User: Which surface of the bacterial ribosomal protein S18 acetylase RimI is this minibinder meant to cover?

Target: MTASQLTIRPAQPDDVAAIFGMIHELAVFEKLEHMMEGNEAMLRDSLFGAHPACEALVGEADGAVRTFALFFHNYSTFLCRKGLYLEDLYVKQDSRGKGYGKQMLAALAQLALQRDCGRFEWSVLDWNANAISFYQGVGAELLPDWRICRVTGDALAQLSRA

Starting binder: KKKRDEKYDRVTVFTFRKGESFEPLEKHIDEVRKKYGLPEVEYEFDFDKPFHLEVYGDDKALVVTSDYDPEDDVVTYLAAEYSLEDED

A model of the two together, with the target as the first chain:
Amino acid sequence: MTASQLTIRPAQPDDVAAIFGMIHELAVFEKLEHMMEGNEAMLRDSLFGAHPACEALVGEADGAVRTFALFFHNYSTFLCRKGLYLEDLYVKQDSRGKGYGKQMLAALAQLALQRDCGRFEWSVLDWNANAISFYQGVGAELLPDWRICRVTGDALAQLSRA
Amino acid sequence: KKKRDEKYDRVTVFTFRKGESFEPLEKHIDEVRKKYGLPEVEYEFDFDKPFHLEVYGDDKALVVTSDYDPEDDVVTYLAAEYSLEDED
Repeated sequence: MTASQLTIRPAQPDDVAAIFGMIHELAVFEKLEHMMEGNEAMLRDSLFGAHPACEALVGEADGAVRTFALFFHNYSTFLCRKGLYLEDLYVKQDSRGKGYGKQMLAALAQLALQRDCGRFEWSVLDWNANAISFYQGVGAELLPDWRICRVTGDALAQLSRA
Repeated sequence: KKKRDEKYDRVTVFTFRKGESFEPLEKHIDEVRKKYGLPEVEYEFDFDKPFHLEVYGDDKALVVTSDYDPEDDVVTYLAAEYSLEDED
């Protein structure tokens, strides 16, 4: 018997506060809170503004949002197909152990297939053995040969003048 | 002729262990059909067999798929509701 039904849907503007709160919880868990520079208004604009940068799904159970996933499209030149990139997946701590994370990944995979995406990918912190094990269990392959390169702030401005 | 939008309006997830009743999923399918005026269709749930159901109405569709996990002996059903748009 299923305890409570998870309903997964696209995020709405009224969900922004809950999503931002969960982003903060995730940053605390990952020990990256000091890197947070965004706020709720910026998130609202990124999801629901005139030119959205990303999309989100929320999962509801027992009348409350328990989980979210934030994602956007990227592209694979080798496949010549767009992909779905998962930036964040978080399940509230008191809602864990109920399969919600896997259910969110399945819902995102279904969305990726509906949109004719050729791949579904994300990154994971290398110390997070539990998350890595979970992702491998749903069929994800770790790609150890790739590194993320990132240029931000003053370095980005300086590069633009080269 | 119409096709499904590039994203679902919502997905309701049902998880069953062997021997559990599928009644909650059956009720949900009926509720969605009545909500959108979708036609009746015949279907039969099977715990460990692939399932795929698509029901189209004028403006909405219901797509139900399943995934069986033999390691945990659990089946998960995704019941996705879609809006339809005109084909080009």

Expert: The site spans a strand near RimI's N-terminus and a neighbouring helix, though the starting binder has no reliable placement. All structures and outcomes here are computed, with no lab measurement behind them.

User: Up, down or flat: how does swapping the binder's valine 11 to isoleucine affect binding?

Expert: Down, by prediction. Position 11 is in the binder's first strand, but neither version docks convincingly, so contacts offer no explanation. The start remains the current lead.

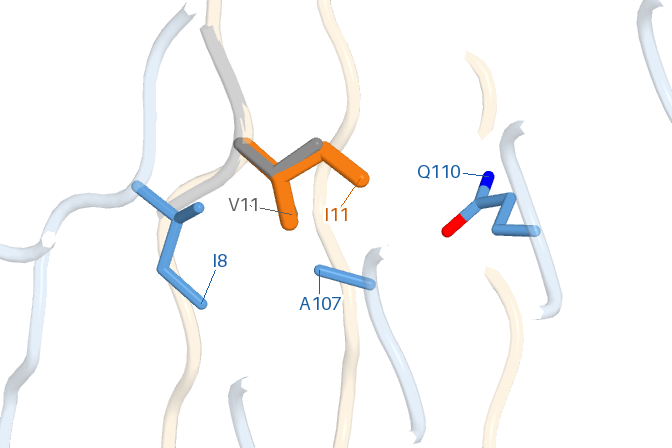
Valine 11 to isoleucine, with the old side chain gray, the new one orange, and target Ile8, Ala107 and Gln110 blue. Here and below, any dashes link polar atoms that lie close in one sampled model; the text counts only contacts that most of the models share.

User: Is my colleague right that arginine 10 to asparagine with phenylalanine 14 to lysine weakens binding?

Expert: Yes, predicted binding is weaker, so the start stays. Both swaps lie in the first strand, and the placement is still too uncertain to show why.

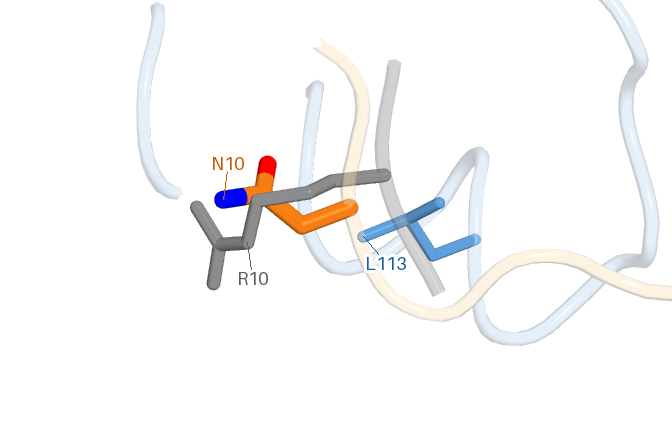
Arginine 10 to asparagine near target Leu113, with the old binder laid onto the new pose.

User: Following arginine 10 to leucine and tyrosine 82 to phenylalanine, how does the binder compare?

Expert: It is predicted to bind better and becomes the current lead. It now settles into place, with Leu10 against target Thr7 and Phe82, in its fourth strand, against target Gln114. Both swaps reduce polarity, which may ease burial, but this mutant cannot separate their effects.

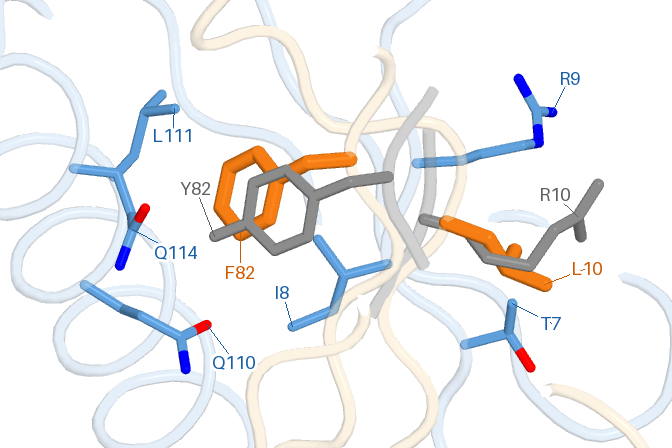
Arginine 10 to leucine and tyrosine 82 to phenylalanine, with target Thr7, Leu111 and Gln114.

User: Up, down or flat for glutamate 6 to arginine, aspartate 9 to glycine and phenylalanine 82 to histidine?

Expert: Far down in the prediction, with no dependable pose. In the current lead, loop residue Glu6 makes a backbone hydrogen bond to target Arg115, Asp9 grazes target Arg9 and Pro10, and Phe82 meets target Gln114. Charge repulsion, a looser strand or a more polar ring could each contribute.

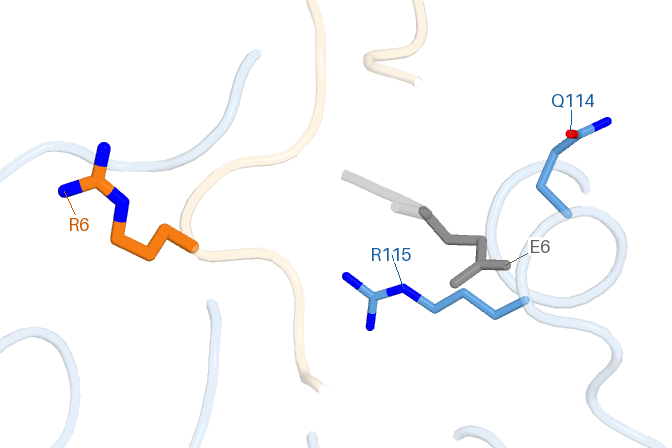
Glutamate 6 to arginine near target Gln114 and Arg115, with the mutant laid onto the earlier pose.

User: My colleague expects weaker binding from leucine 10 to arginine. Do you agree?

Expert: No, predicted binding is comparable, and the current lead keeps Leu10. Either side chain rests on target Thr7. Binder Arg4 gains a hydrogen bond to target Gln114, while binder Val11 loses its packing against target Ile8. This mutant differs from the start only by Phe82, so that swap appears to explain the earlier gain.

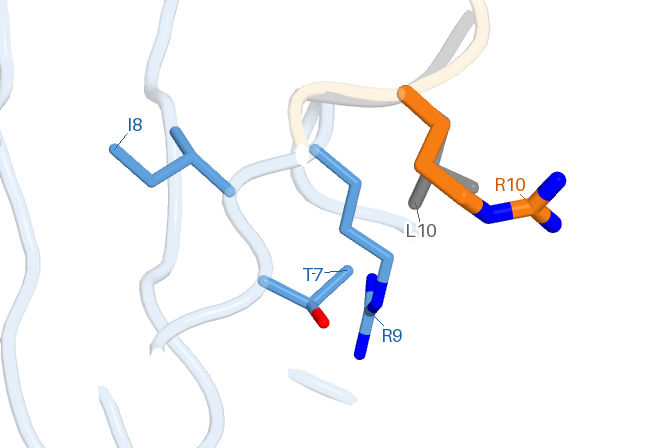
Leucine 10 to arginine beside target Thr7, Ile8 and Arg9.

User: How does binding compare after lysine 7 to tryptophan, valine 11 to threonine and valine 63 to serine?

Expert: It is predicted to be far worse, and the placement becomes uncertain. Binder Val11 has both backbone pairing and packing with target Ile8, where polar threonine may fit poorly. Binder Lys7 only brushes target Arg115, as Val63 does target Gln110 and Gln114, but those swaps may also matter.

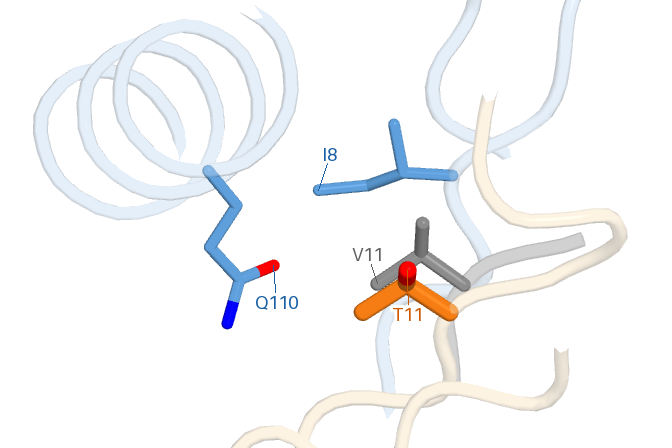
Valine 11 to threonine beside target Ile8 and Gln110.

User: Up, down or flat for leucine 10 to phenylalanine, glutamate 20 to phenylalanine and leucine 78 to valine?

Expert: Sharply down, as computed, with no settled pose. The current lead's Leu78 lies against target Ala106 and Ala107, which the shorter valine may not reach. Its Leu10 meets target Thr7 and its Glu20 skims target Thr2 and Ala3, so the cause is not isolated.

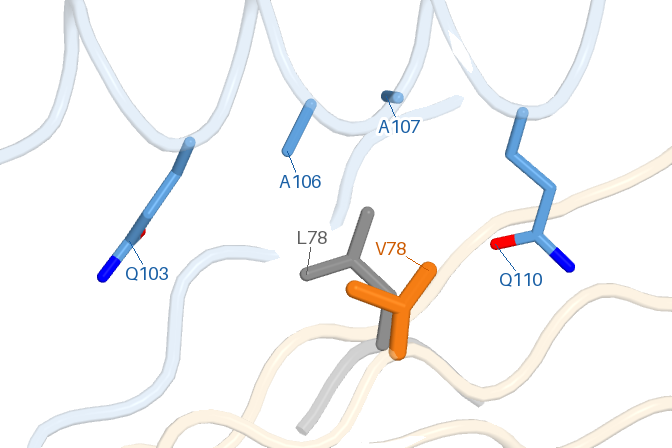
Leucine 78 to valine facing target Gln103, Ala106, Ala107 and Gln110.

User: Does threonine 65 to glutamine with phenylalanine 82 to serine bind more poorly, as my colleague thinks?

Expert: Yes, far more poorly by prediction, and it no longer docks reliably. Binder Thr65, in the third strand, hydrogen-bonds to target Gln110, and glutamine may be too long to do so. Serine probably cannot replace the ring against target Gln114.

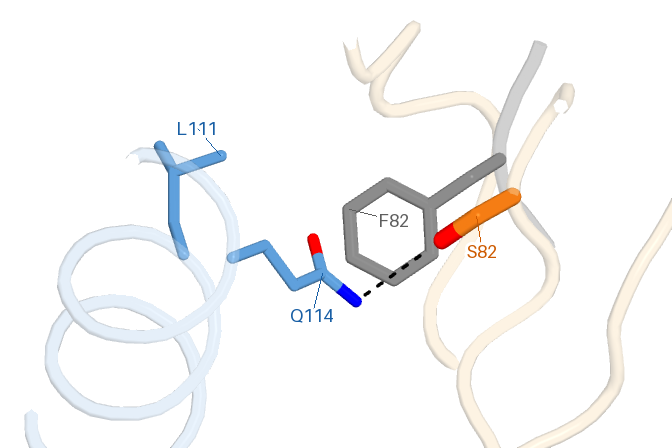
Phenylalanine 82 to serine beside target Leu111 and Gln114.

User: Following glutamate 6 to lysine and phenylalanine 82 to tyrosine, where does the binder stand?

Expert: Its predicted binding is worse than the current lead's, and its position is unclear. Lysine may be repelled by target Arg115, which binder Glu6 contacts, while tyrosine adds a hydroxyl to the ring by target Gln114. Either could be responsible.

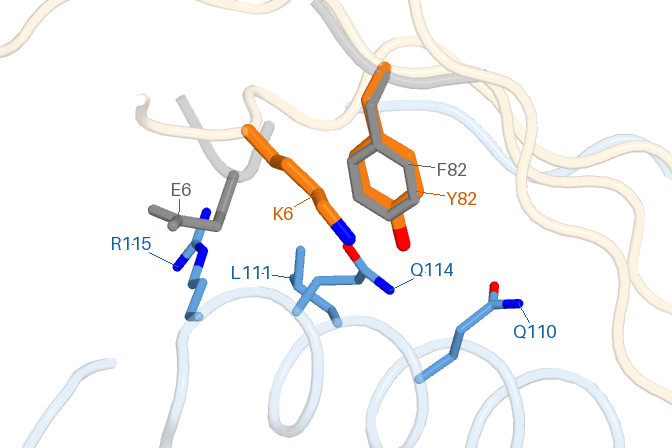
Glutamate 6 to lysine and phenylalanine 82 to tyrosine near target Gln114 and Arg115, with the mutant laid onto the earlier pose.

User: Up, down or flat for tyrosine 8 to leucine?

Expert: Up, by prediction, making this the current lead. Binder Tyr8, in the first strand, contacts target Pro10, Leu57, Ala107 and Leu111, and hydrogen-bonds to Gln110 and the helix backbone. Leucine keeps only target Leu57. Elsewhere, binder Thr76 gains contact with target Gln103, while losses include binder Asp69's salt bridge to target Lys102. The contacts don't readily explain the gain, though a smaller side chain may sit more comfortably here.

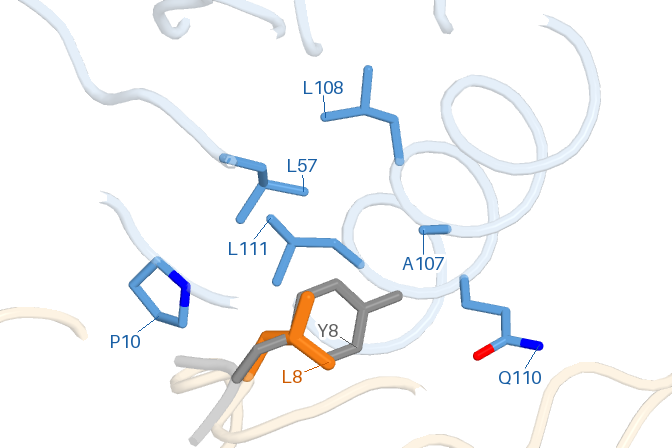
Tyrosine 8 to leucine among target Pro10, Leu57, Ala107, Gln110 and Leu111.

User: My colleague suspects that leucine 10 to asparagine, glutamate 20 to tyrosine and phenylalanine 82 to histidine weaken binding. Is that so?

Expert: Yes, predicted binding falls steeply, leaving no trustworthy pose. Binder Leu10 and Glu20 only graze the target, whereas Phe82 rests against target Leu111 and Gln114. A polar histidine there is a plausible but unproven cause.

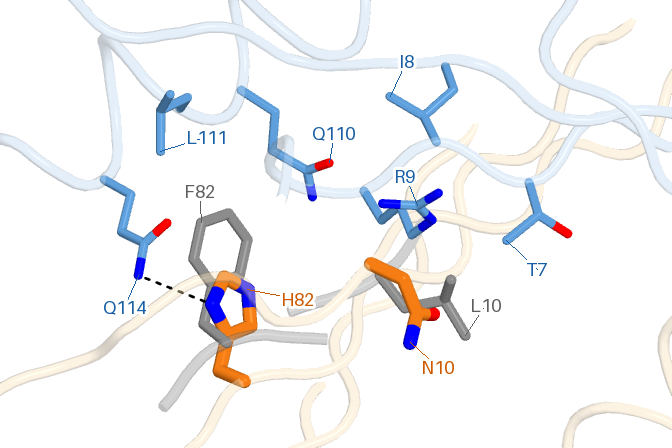
Phenylalanine 82 to histidine and leucine 10 to asparagine, with target Thr7, Arg9, Leu111 and Gln114.

User: After lysine 2 to methionine and leucine 10 to phenylalanine, how does binding compare?

Expert: It is modelled as worse. Binder position 2, in a loop, makes no lasting contact either way. Phe10 presses against target Thr7 and Arg9, which leucine only skims, so the contacts don't explain the drop.

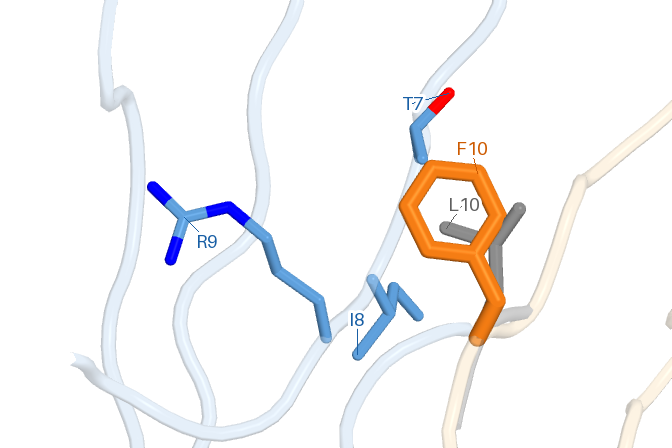
Leucine 10 to phenylalanine beside target Thr7, Ile8 and Arg9.

User: Up, down or flat for valine 11 to isoleucine, aspartate 67 to methionine and phenylalanine 82 to tyrosine?

Expert: Far up in the prediction, and this mutant becomes the current lead. Binder Ile11 keeps the backbone pairing with target Ile8, and its side chain now meets target Ala107. Met67, in the third strand, trades a salt bridge with target Lys102 for packing against Lys102 and Ala106, while binder Asp69 takes over the bridge. Tyr82 gives up target Leu111, stays against Gln114 and hydrogen-bonds to Gln110.

Better coverage of the helix may explain the gain, but no single swap earns the credit. Ile11 and Tyr82 both appear in earlier losing mutants, so their effects may depend on their neighbours.

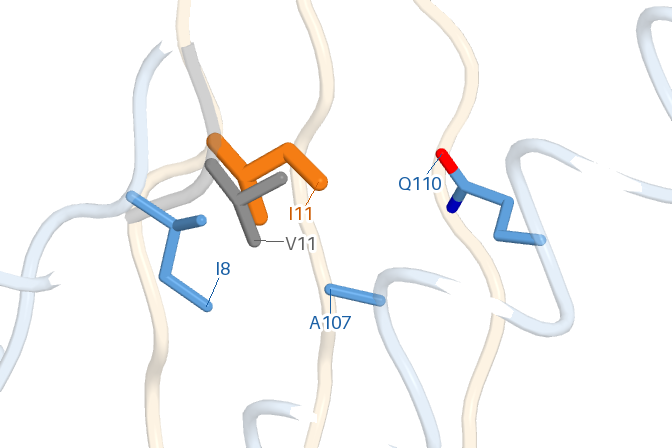
Valine 11 to isoleucine with target Ile8, Ala107 and Gln110.

User: Is my colleague right that threonine 15 to asparagine lowers binding?

Expert: No, predicted binding is about the same, so Thr15 stays. Either residue at this first-strand position only brushes target Gln103, which probably leaves little to gain or lose.

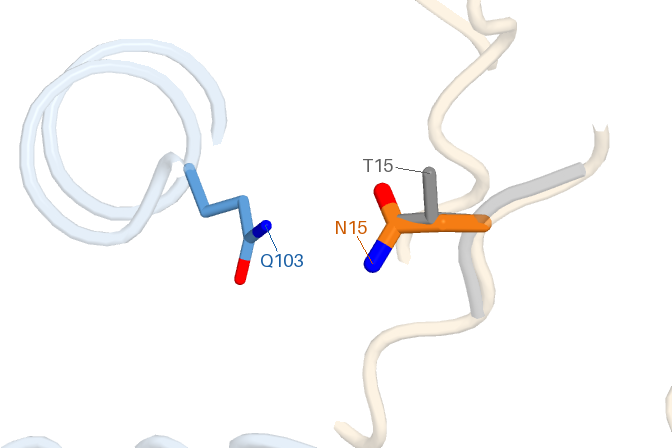
Threonine 15 to asparagine near target Gln103.

User: Following arginine 4 to lysine, aspartate 9 to phenylalanine and leucine 78 to phenylalanine, how does it compare with the current lead?

Expert: It is expected to bind worse. Binder positions 4 and 9 make little or no contact before or after. Phe78 keeps target Ala106 and reaches Gln103, but loses a backbone hydrogen bond to Gln110. Despite new contacts elsewhere, binder Leu8 leaves target Leu57 and binder Val63 leaves target Gln114, perhaps because added bulk shifts the sheet.

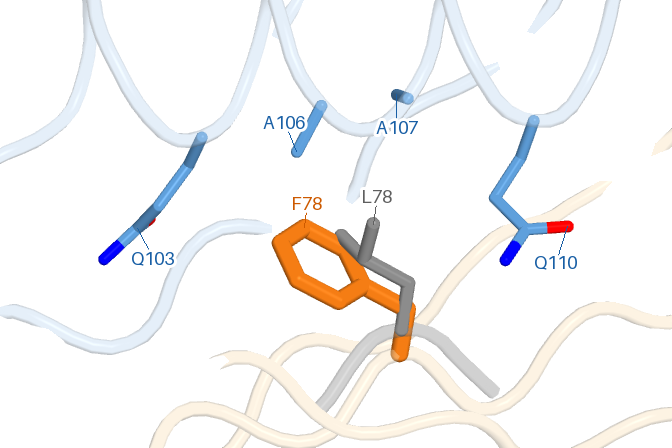
Leucine 78 to phenylalanine facing target Gln103, Ala106, Ala107 and Gln110.

User: Up, down or flat for lysine 3 to glutamate, arginine 4 to alanine and leucine 10 to phenylalanine?

Expert: Down, as computed. The loop swaps remove only binder Lys3's faint touch on target Gln114. Phe10 again lies against target Thr7 and Arg9, but binder Leu8 loses target Leu57, which may outweigh that.

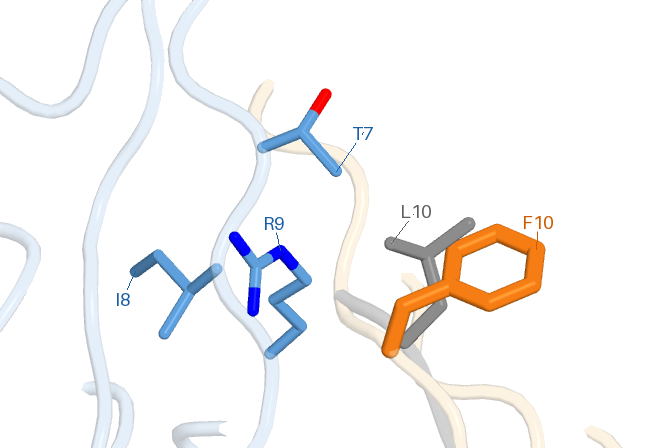
Leucine 10 to phenylalanine with target Thr7, Ile8 and Arg9.

User: Which design is best overall?

Expert: The one that differs from the start by tyrosine 8 to leucine, arginine 10 to leucine, valine 11 to isoleucine and aspartate 67 to methionine. It is predicted to bind far better than the start, with a confidently modelled interface.

Final binder: KKKRDEKLDLITVFTFRKGESFEPLEKHIDEVRKKYGLPEVEYEFDFDKPFHLEVYGDDKALVVTSMYDPEDDVVTYLAAEYSLEDED

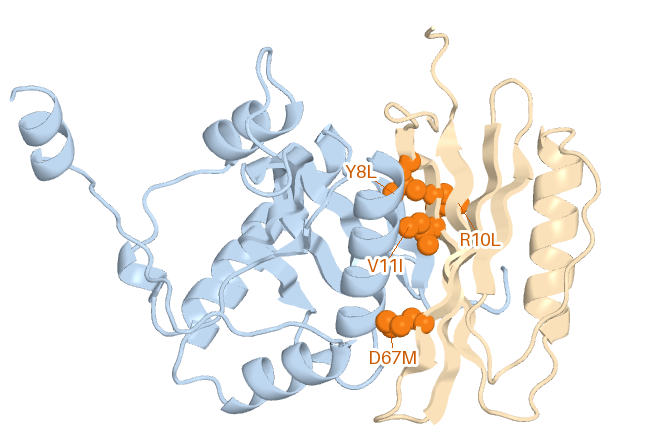
The final complex, with the target pale blue, the binder pale orange and side chains that differ from the start as orange spheres.

User: What does this target want from a binder?

Expert: The predictions favor a strand that pairs with RimI's own, with binder Ile11 and Val13 bonding to the backbones of target Ile8 and Leu6. Their aliphatic side chains also reach the helix, and leucine is preferred to tyrosine at binder position 8, beside target Leu57.

Along the helix, they favor nonpolar Met67 and Leu78 over target Ala106, and acidic Asp69 and Glu71 by target Lys102. Binder Thr65 and Tyr82 hydrogen-bond to target Gln110, while binder Glu6, Val63 and Tyr82 meet target Gln114.

They disfavor histidine or serine at binder position 82, a positive charge at 6, phenylalanine or asparagine at 10, and valine or phenylalanine at 78, although each of these warnings comes from mutants carrying several swaps.